Q: The target is Hypervirulence associated protein TUDOR domain-containing protein, and the binder is an antibody Fv.

Target sequence: MSEEFKQGDKVEWKTSQGKTTGEVEKKLTSPTEIKGHHVAASKDHPEYLVKSEKTGKEAAHKPDALDKVEE

Starting design: VH: EVQLVESGGGLVQPGRSLRLSCTASGFTLSYKKMDWVRQAPGKGLEWVAEIVQRGDKIHTEYAESVKGRFTISRDDSKSIVYLQMNSLRTEDTALYYCTRKYSLRTPSGVLRGMAVWGKGTTVTVSS VL: DIQMTQSPSSVSASVGDRVTITCRASQSVEDYLNWYQQKPGKAPKLLIYKATNLQSGVPSRFSGSGSGTDFTLTISSLQPEDFASYFCQQDFFLRYTFGGGTKVEME

Modelled complex:
């Protein structure tokens, strides 16, 4: 089904200012707020908390917005 | 050994269709970025299309020159990437390469580039 | 789409020469710039990724520099096997684009 990510996985995603990279902090499986934004995560539609290596800022992203950096 | 082998090229008339295949071996196709790049005779390289799986969705992107005419697709169970080329034009004449675009952690940093290429398959569009 | 302008289009050089090839992007691509080598009748080969990093197996006489819009590939002492075409490619925007290429040929 969805691509599985683990804490510490390096990932890349698109922002309004271009591509950025960072690490997966945790899997989100229930509704929550990240930096004041509602995140409608569930067990069936998980999202992932990621932390940008450029800015240190955290955000939630759906699996289909993340590219895994291979080991 | 990682390998990409293209097939399906040939001589076709303008306006006709052709489907290219890229058979991948030595790695699992799932979640990898796969691209087509072409090179017209005596010319440089032109990126054509990319396909990647993100989560449970397939994402595709096309060069403007082929958008609406070409379709990239994949069959992970067969380890094949396809390029369906419709409404072919003489300017589509080229050697078509299949390539894997890496995002790979290495001791010197993250490799991000087209690190594996096939030998290409020739498409000639001529009356 | 990002235009990648590569110069020169060709250069005649001798073994031992220092060869410099430039690539200019129409917008900043940060350091997401790759260099490829292509010998006649062969597929392209990745030389340098992310502006400055040598791909495994690439000799140290190759080096890349630059960021933003202006990039350089340098061959410090040209060897016989280095006569080939070289292409830059931006990998920052989704519609990846290649430079027009530079042919390095024997003088």
């Amino acid at each position: 089904m969805s691509e599985e990510f683990k804490q510490g996985d390096k990932v890349e995603w698109k922002t309004s200012q271009g591509k950025t990279t960072g690490e997966v902090e945790k899997k989100l499986t229930s509704p929550t707020e990240i930096k004041g934004h509602h995140v409608a995560a569930s067990k069936d539609h998980p999202e992932y908390l990621v932390k940008s290596e450029k800015t240190g800022k955290e955000a939630a992203h759906k699996p289909d917005a993340l590219d895994k950096v291979e080991e | 050994e990682v390998q990409l082998v293209e097939s399906g090229g040939g001589l076709v008339q303008p306006g006709r269709s052709l489907r290219l295949s890229c058979t991948a071996s030595g790695f699992t196709l799932s979640y990898k970025k796969m691209d087509w790049v072409r090179q017209a005779p005596g010319k440089g390289l032109e990126w054509v299309a990319e396909i990647v799986q993100r989560g449970d969705k397939i994402h595709t992107e096309y060069a403007e020159s082929v958008k609406g005419r070409f379709t990239i697709s994949r069959d992970d169970s067969k380890s094949i990437v396809y390029l369906q080329m419709n409404s072919l034009r003489t300017e589509d004449t080229a050697l078509y390469y299949c390539t894997r675009k890496y995002s790979l952690r290495t001791p010197s940093g993250v490799l991000r580039g087209m690190a594996v290429w096939g030998k290409g398959t020739t498409v000639t569009v001529s009356s | 789409d990002i235009q990648m302008t590569q110069s020169p289009s060709s250069v005649s050089a001798s073994v031992g020469d220092r060869v410099t090839i430039t690539c200019r992007a129409s917008q900043s691509v940060e350091d997401y710039l790759n260099w490829y080598q292509q010998k006649p009748g062969k597929a392209p080969k990745l030389l340098i990724y992310k502006a400055t990093n040598l791909q495994s197996g690439v000799p140290s006489r190759f080096s890349g520099s630059g960021s933003g819009t202006d990039f350089t590939l340098t061959i410090s002492s040209l060897q016989p096997e280095d006569f080939a075409s070289y292409f830059c490619q931006q990998d920052f925007f989704l519609r990846y684009t290649f430079g027009g290429g530079t042919k390095v040929e024997m003088e």

How does the design sit?

A: Its heavy chain (HC) reaches acidic target loops, pairing HC K33 and R54 with target D67, HC K57 with target D64, and HC R100 with target E70. CDR-H3 also hydrogen-bonds to target E70, backbone to backbone. The light chain (LC) meets target G18, K19 and K54. Numbering is sequential along each chain. All structures and outcomes here are computed and carry no experimental confirmation.

Q: HC K57 forms a salt bridge with target D64, as HC R100 does with target E70. What would you expect from a trial of HC K57->R and R100->Y?

A: Expect weaker binding, likely. The variant has no reliable modelled placement. Tyrosine cannot keep a salt bridge, a plausible cost, but either change could be responsible.

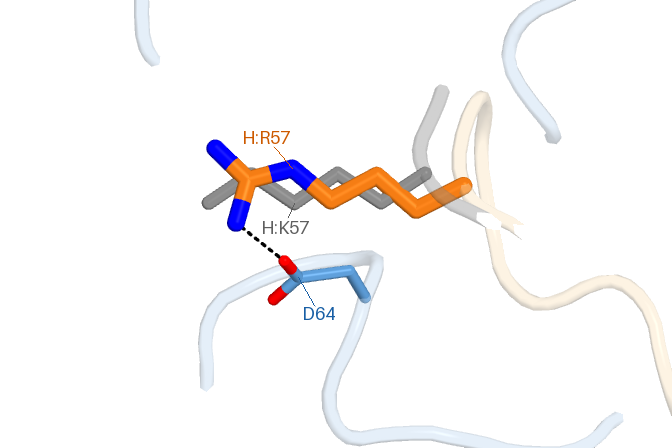
HC K57->R near target D64, with the old side chain gray, the new one orange and the target blue. Here and below, any dashes link polar atoms that lie close in one sampled model; the description keeps to bonds found in a majority of the models.

Q: HC R105 lies against target K10 and bonds to target E70's backbone. Is the effect of HC R105->H, with HC K57->E at the bridge to target D64, positive, negative or null?

A: Strongly negative, in the prediction. The new contacts are uncertain, but glutamate probably repels target D64, and both changes remove positive charge near acidic loops.

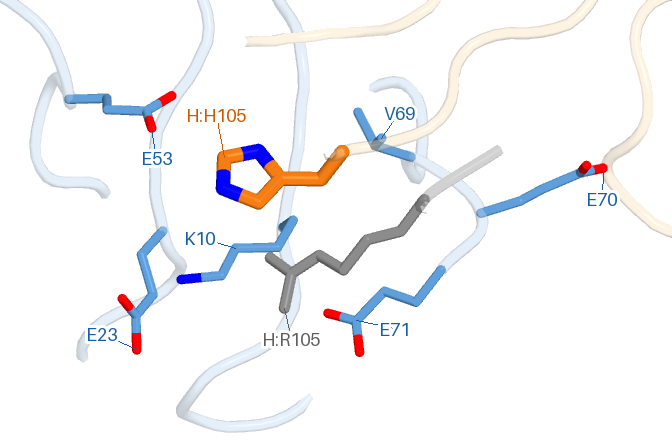
HC R105->H, with target K10, V69, E70 and E71 among the residues drawn.

Q: HC D56 grazes target M1 and S2, while HC L104 rests on target E70 and E71. Will HC D56->S and L104->D let the binder engage more strongly?

A: No, it is predicted to engage far less strongly, with no dependable pose. An aspartate beside those glutamates may be repelled.

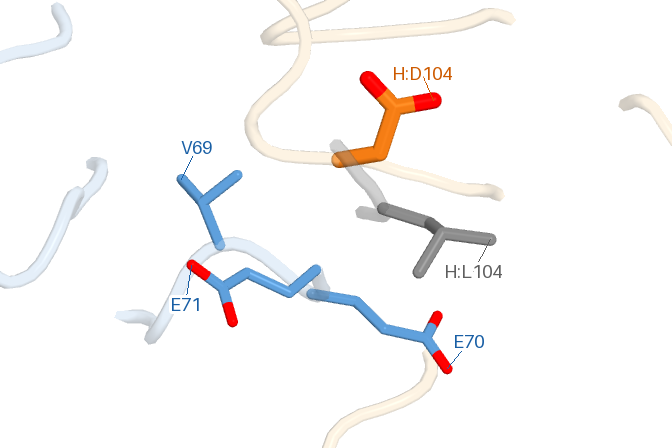
HC L104->D beside target V69, E70 and E71.

Q: Do HC L104->E and R105->F, replacing side chains that lie against target E70, E71 and K10, make the association less stable?

A: Yes, the modelled association is much less stable, and its geometry is unclear. Acid at HC 104 is again a suspect, though losing the charge of HC R105 may also matter.

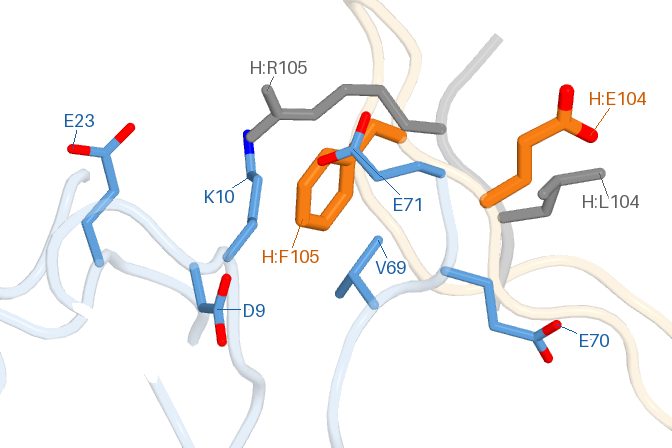
HC L104->E and R105->F laid onto the earlier design's pose, near target K10, E70 and E71.

Q: HC Q53 brushes target E3, and HC K101 sits near the like charge of target K19. What consequence do HC Q53->F and K101->Y have?

A: Predicted binding becomes weaker. The aromatic rings may be hard to accommodate, but without a trustworthy pose the contacts offer no explanation.

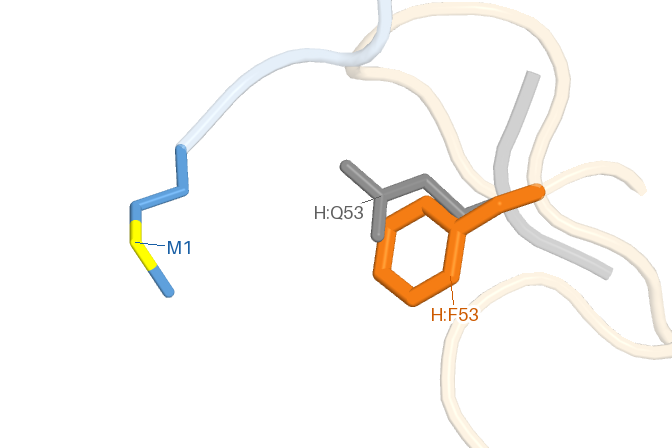
HC Q53->F near target M1.

Q: HC R112 forms a salt bridge with target E12 but lies near target K19, much as HC R105 lies near target K10. What would you expect from HC R105->K and R112->Y?

A: Expect stronger binding, probably; this becomes the running best. HC K105 keeps the backbone bond to target E70 and leans on target E71, while HC Y112 hydrogen-bonds to target E12. Both changes may ease repulsion from the target's lysines, though their shares cannot be separated.

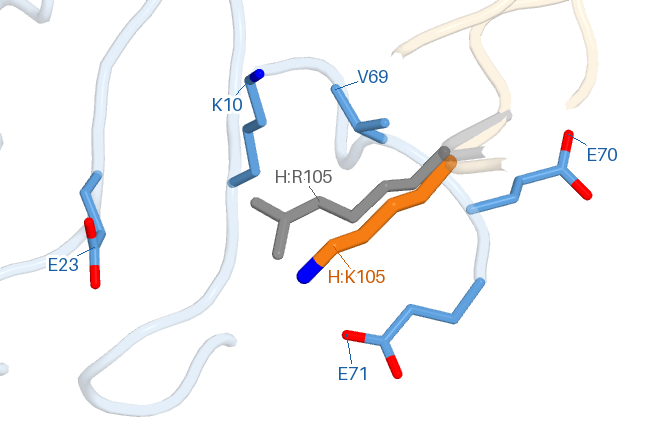
HC R105->K among target K10, E23, V69, E70 and E71.

Q: In that design, HC D56 skims target S2, and HC S103 hydrogen-bonds to target E12 and the backbone of target E70. Is the effect of HC D56->T and S103->G positive, negative or null?

A: Strongly negative, as computed. HC T56 still skims target S2, but HC G103 loses serine's bonds, and HC K105 loses its backbone bond to target E70. New hydrogen bonds from HC Y102 to target E12 and LC Y32 to target T21 do not compensate. Glycine's flexibility may let the loop slip.

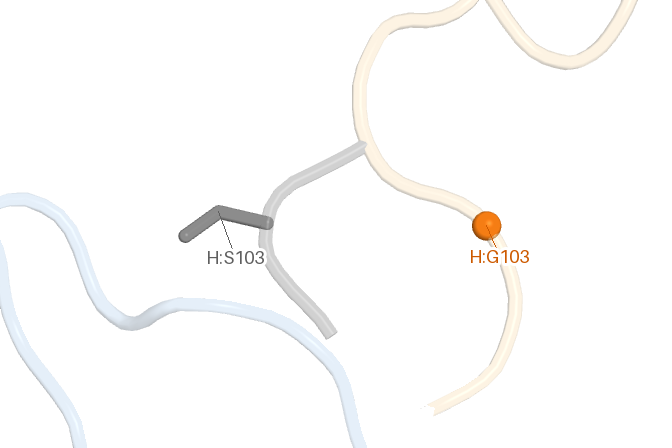
HC S103->G, with the old binder laid onto the new pose and no target residue close enough to draw.

Q: HC G55 lightly touches target S2, E3, P63 and D64. LC F92 covers target Q17, G18 and K19, bonding to that lysine's backbone. Will HC G55->L and LC F92->W strengthen engagement?

A: No, expect far weaker engagement than the running best. No clear binding arrangement emerges. Both changes add bulk, so crowding is possible at either site.

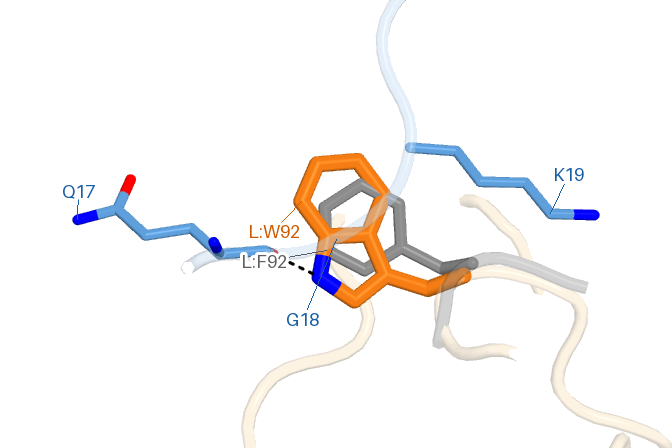
LC F92->W beside target Q17, G18 and K19.

Q: HC Y31 rests on target E3 and bonds to its backbone, and LC L94 lies against target K14. Do HC Y31->G and LC L94->W destabilize the association?

A: Yes, it is predicted to be less stable. HC G31 makes no lasting contact, LC W94 still meets target K14, and HC R54 now sits near that lysine's like charge. The missing side chain or the larger ring could be the cost.

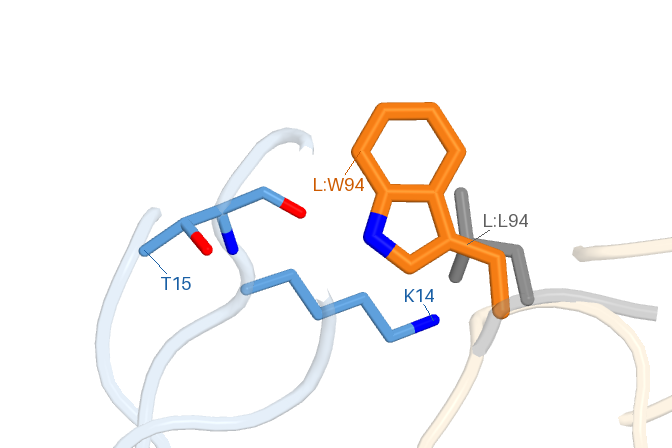
LC L94->W near target K14 and T15.

Q: HC L104 contacts target E70 and E71, and HC V110 contacts target K10 and V69. What consequence do HC L104->K and V110->I have?

A: Predicted binding becomes stronger, and both changes join the running best. HC K104 lies against target E70, without a salt bridge, and HC I110 keeps valine's partners. HC R54 nears target K14 here too. Lysine probably suits the acidic surroundings, consistent with the losses in trials placing acids there, while isoleucine may fill its space better.

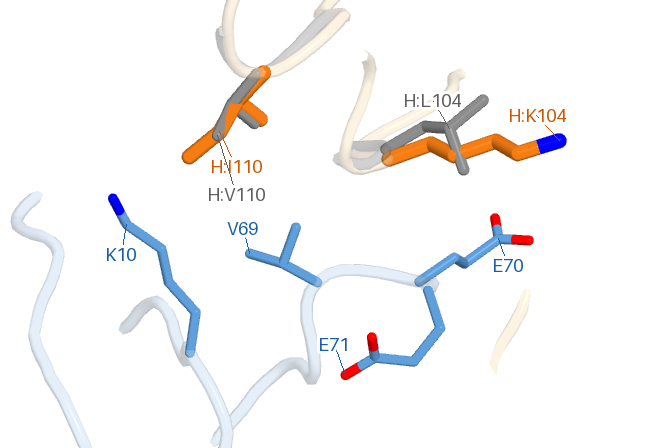
HC L104->K and V110->I with target K10, V69, E70 and E71.

Q: With HC I110 on target K10 and V69, and LC L94 on target K14, what would you expect from HC I110->E and LC L94->D?

A: Expect much weaker binding, likely, with no settled pose. Acids might seem to suit lysines, but a lysine also has a long hydrocarbon stem. Nonpolar packing against those stems and target V69 may matter more than charge pairing.

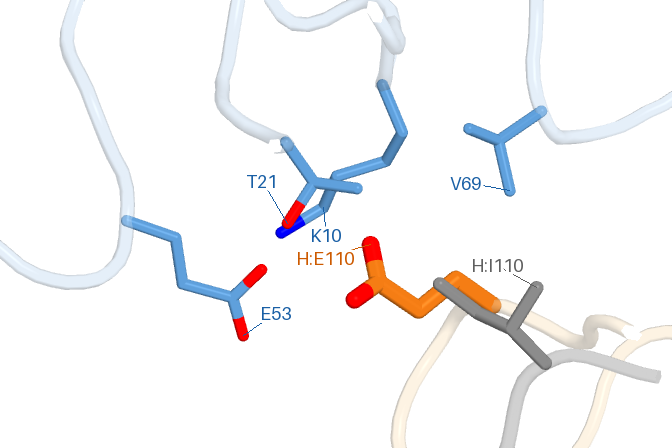
HC I110->E near target K10, T21, E53 and V69.

Q: HC Y31 now hydrogen-bonds to target S2 and E3. HC R54 lies across target D64, A65 and D67, forming a salt bridge with the last. Is the effect of HC Y31->R and R54->Q positive, negative or null?

A: The predicted effect is strongly negative. HC R31 gains a salt bridge to target E3 in place of tyrosine's bonds. HC Q54 still touches target D64 and D67 but loses its bridge, which may be worth more than the new one.

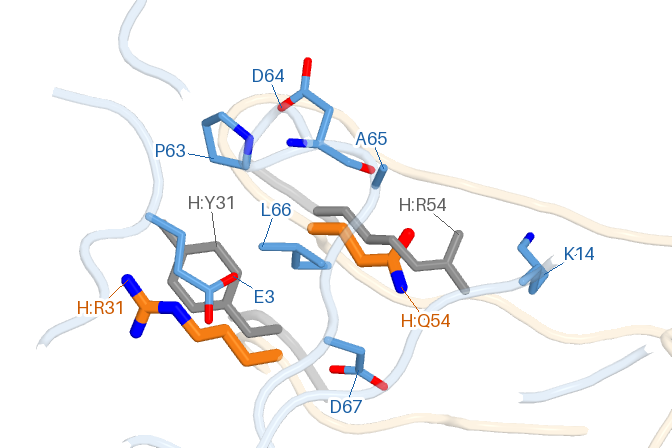
HC Y31->R and R54->Q, with target residues including E3, D64, A65 and D67.

Q: HC Y31 retains its bonds to target S2 and E3 in the running best, where HC K101 has no consistent partner. Do HC Y31->H and K101->Q make the association less stable?

A: No, the modelled association becomes more stable, and both changes are kept. HC H31 only grazes target E3, HC Q101 has no steady contact, and LC L94 leaves target K14. Direct contacts therefore explain little. However, HC K33 and R54 no longer sit close to target K19 and K14, respectively, so reduced repulsion may contribute.

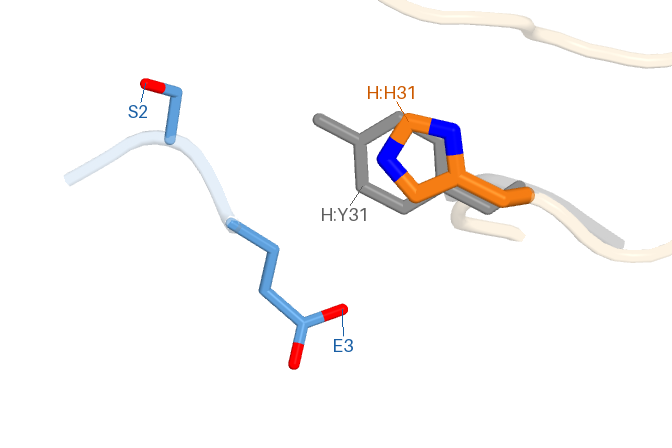
HC Y31->H beside target S2 and E3.

Q: LC D91 and F92 hydrogen-bond through their backbones to target K19, and LC F92 also covers target Q17 to K19. What consequence do LC D91->N and F92->Y have?

A: Predicted binding becomes far weaker, and the binder cannot be placed reliably. Losing negative charge near target K19 may hurt. So may the added hydroxyl, since the trial with tryptophan at LC 92 also fares badly.

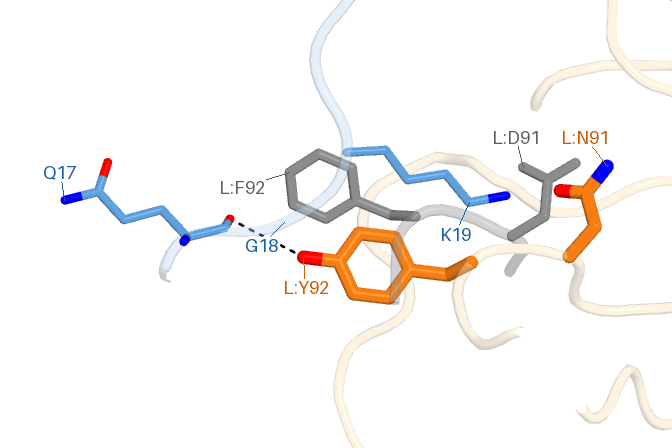
LC D91->N and F92->Y with target Q17, G18 and K19.

Q: HC V52 just reaches target D67, and HC S103 bonds to target E12 and E70. What would you expect from HC V52->Y and S103->I?

A: Expect much weaker binding, likely. HC Y52 still only brushes target D67. HC I103 keeps the backbone bond to target E70 and presses against target E12 and V69, but loses the hydrogen bond to target E12. HC H59 and LC F92 also lose their bonds to the backbones of target D64 and K19. Together with the glycine trial, this suggests that serine's small, polar side chain matters, though neither trial isolates it.

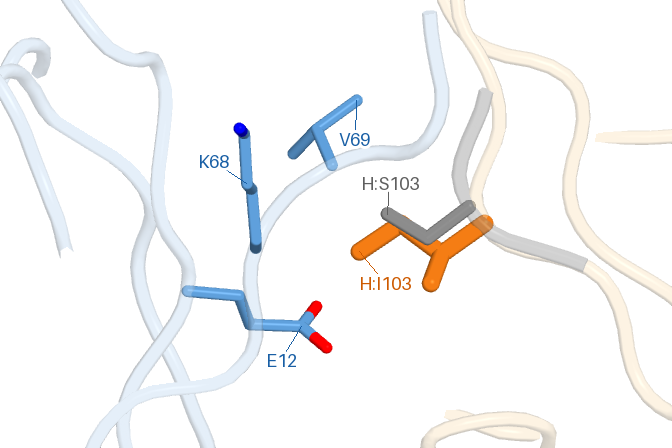
HC S103->I near target E12, K68 and V69.

Q: Which design is best overall?

A: The one carrying HC Y31->H, K101->Q, L104->K, R105->K, V110->I and R112->Y, with the LC unchanged. It is predicted to bind far better than the start, with a confidently modelled interface.

Final design: VH: EVQLVESGGGLVQPGRSLRLSCTASGFTLSHKKMDWVRQAPGKGLEWVAEIVQRGDKIHTEYAESVKGRFTISRDDSKSIVYLQMNSLRTEDTALYYCTRQYSKKTPSGILYGMAVWGKGTTVTVSS VL: DIQMTQSPSSVSASVGDRVTITCRASQSVEDYLNWYQQKPGKAPKLLIYKATNLQSGVPSRFSGSGSGTDFTLTISSLQPEDFASYFCQQDFFLRYTFGGGTKVEME

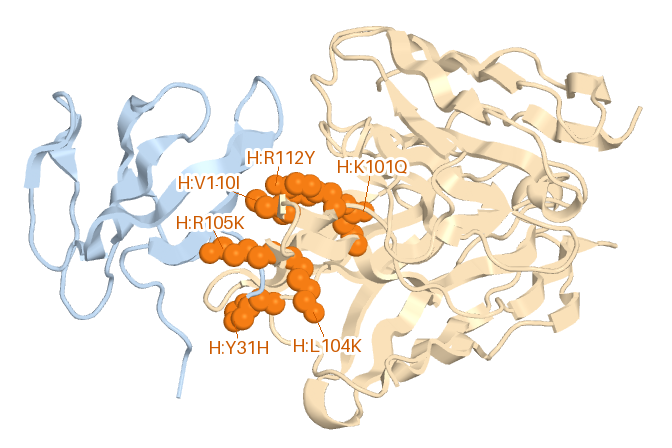
The whole final complex, with the target pale blue, the binder pale orange and side chains that differ from the start as orange spheres.

Q: What does this target want from a binder?

A: The predictions favor positive side chains facing its acidic loops: HC K33, R54 and K57 at target D64 and D67, and HC R100, K104 and K105 at target E70 and E71. They also favor backbone pairing with target E70, small polar HC S103 and uncharged HC Y112 at target E12, nonpolar HC I110 on target K10 and V69, and LC D91 and F92 along target Q17 to K19.

They argue against acids at HC 57, 104 or 110, removing the charge at HC 54 or 100, replacing HC S103, enlarging LC F92, and crowding the target's lysines with positive charge. Because the changes come in pairs, each preference at a single position remains an inference.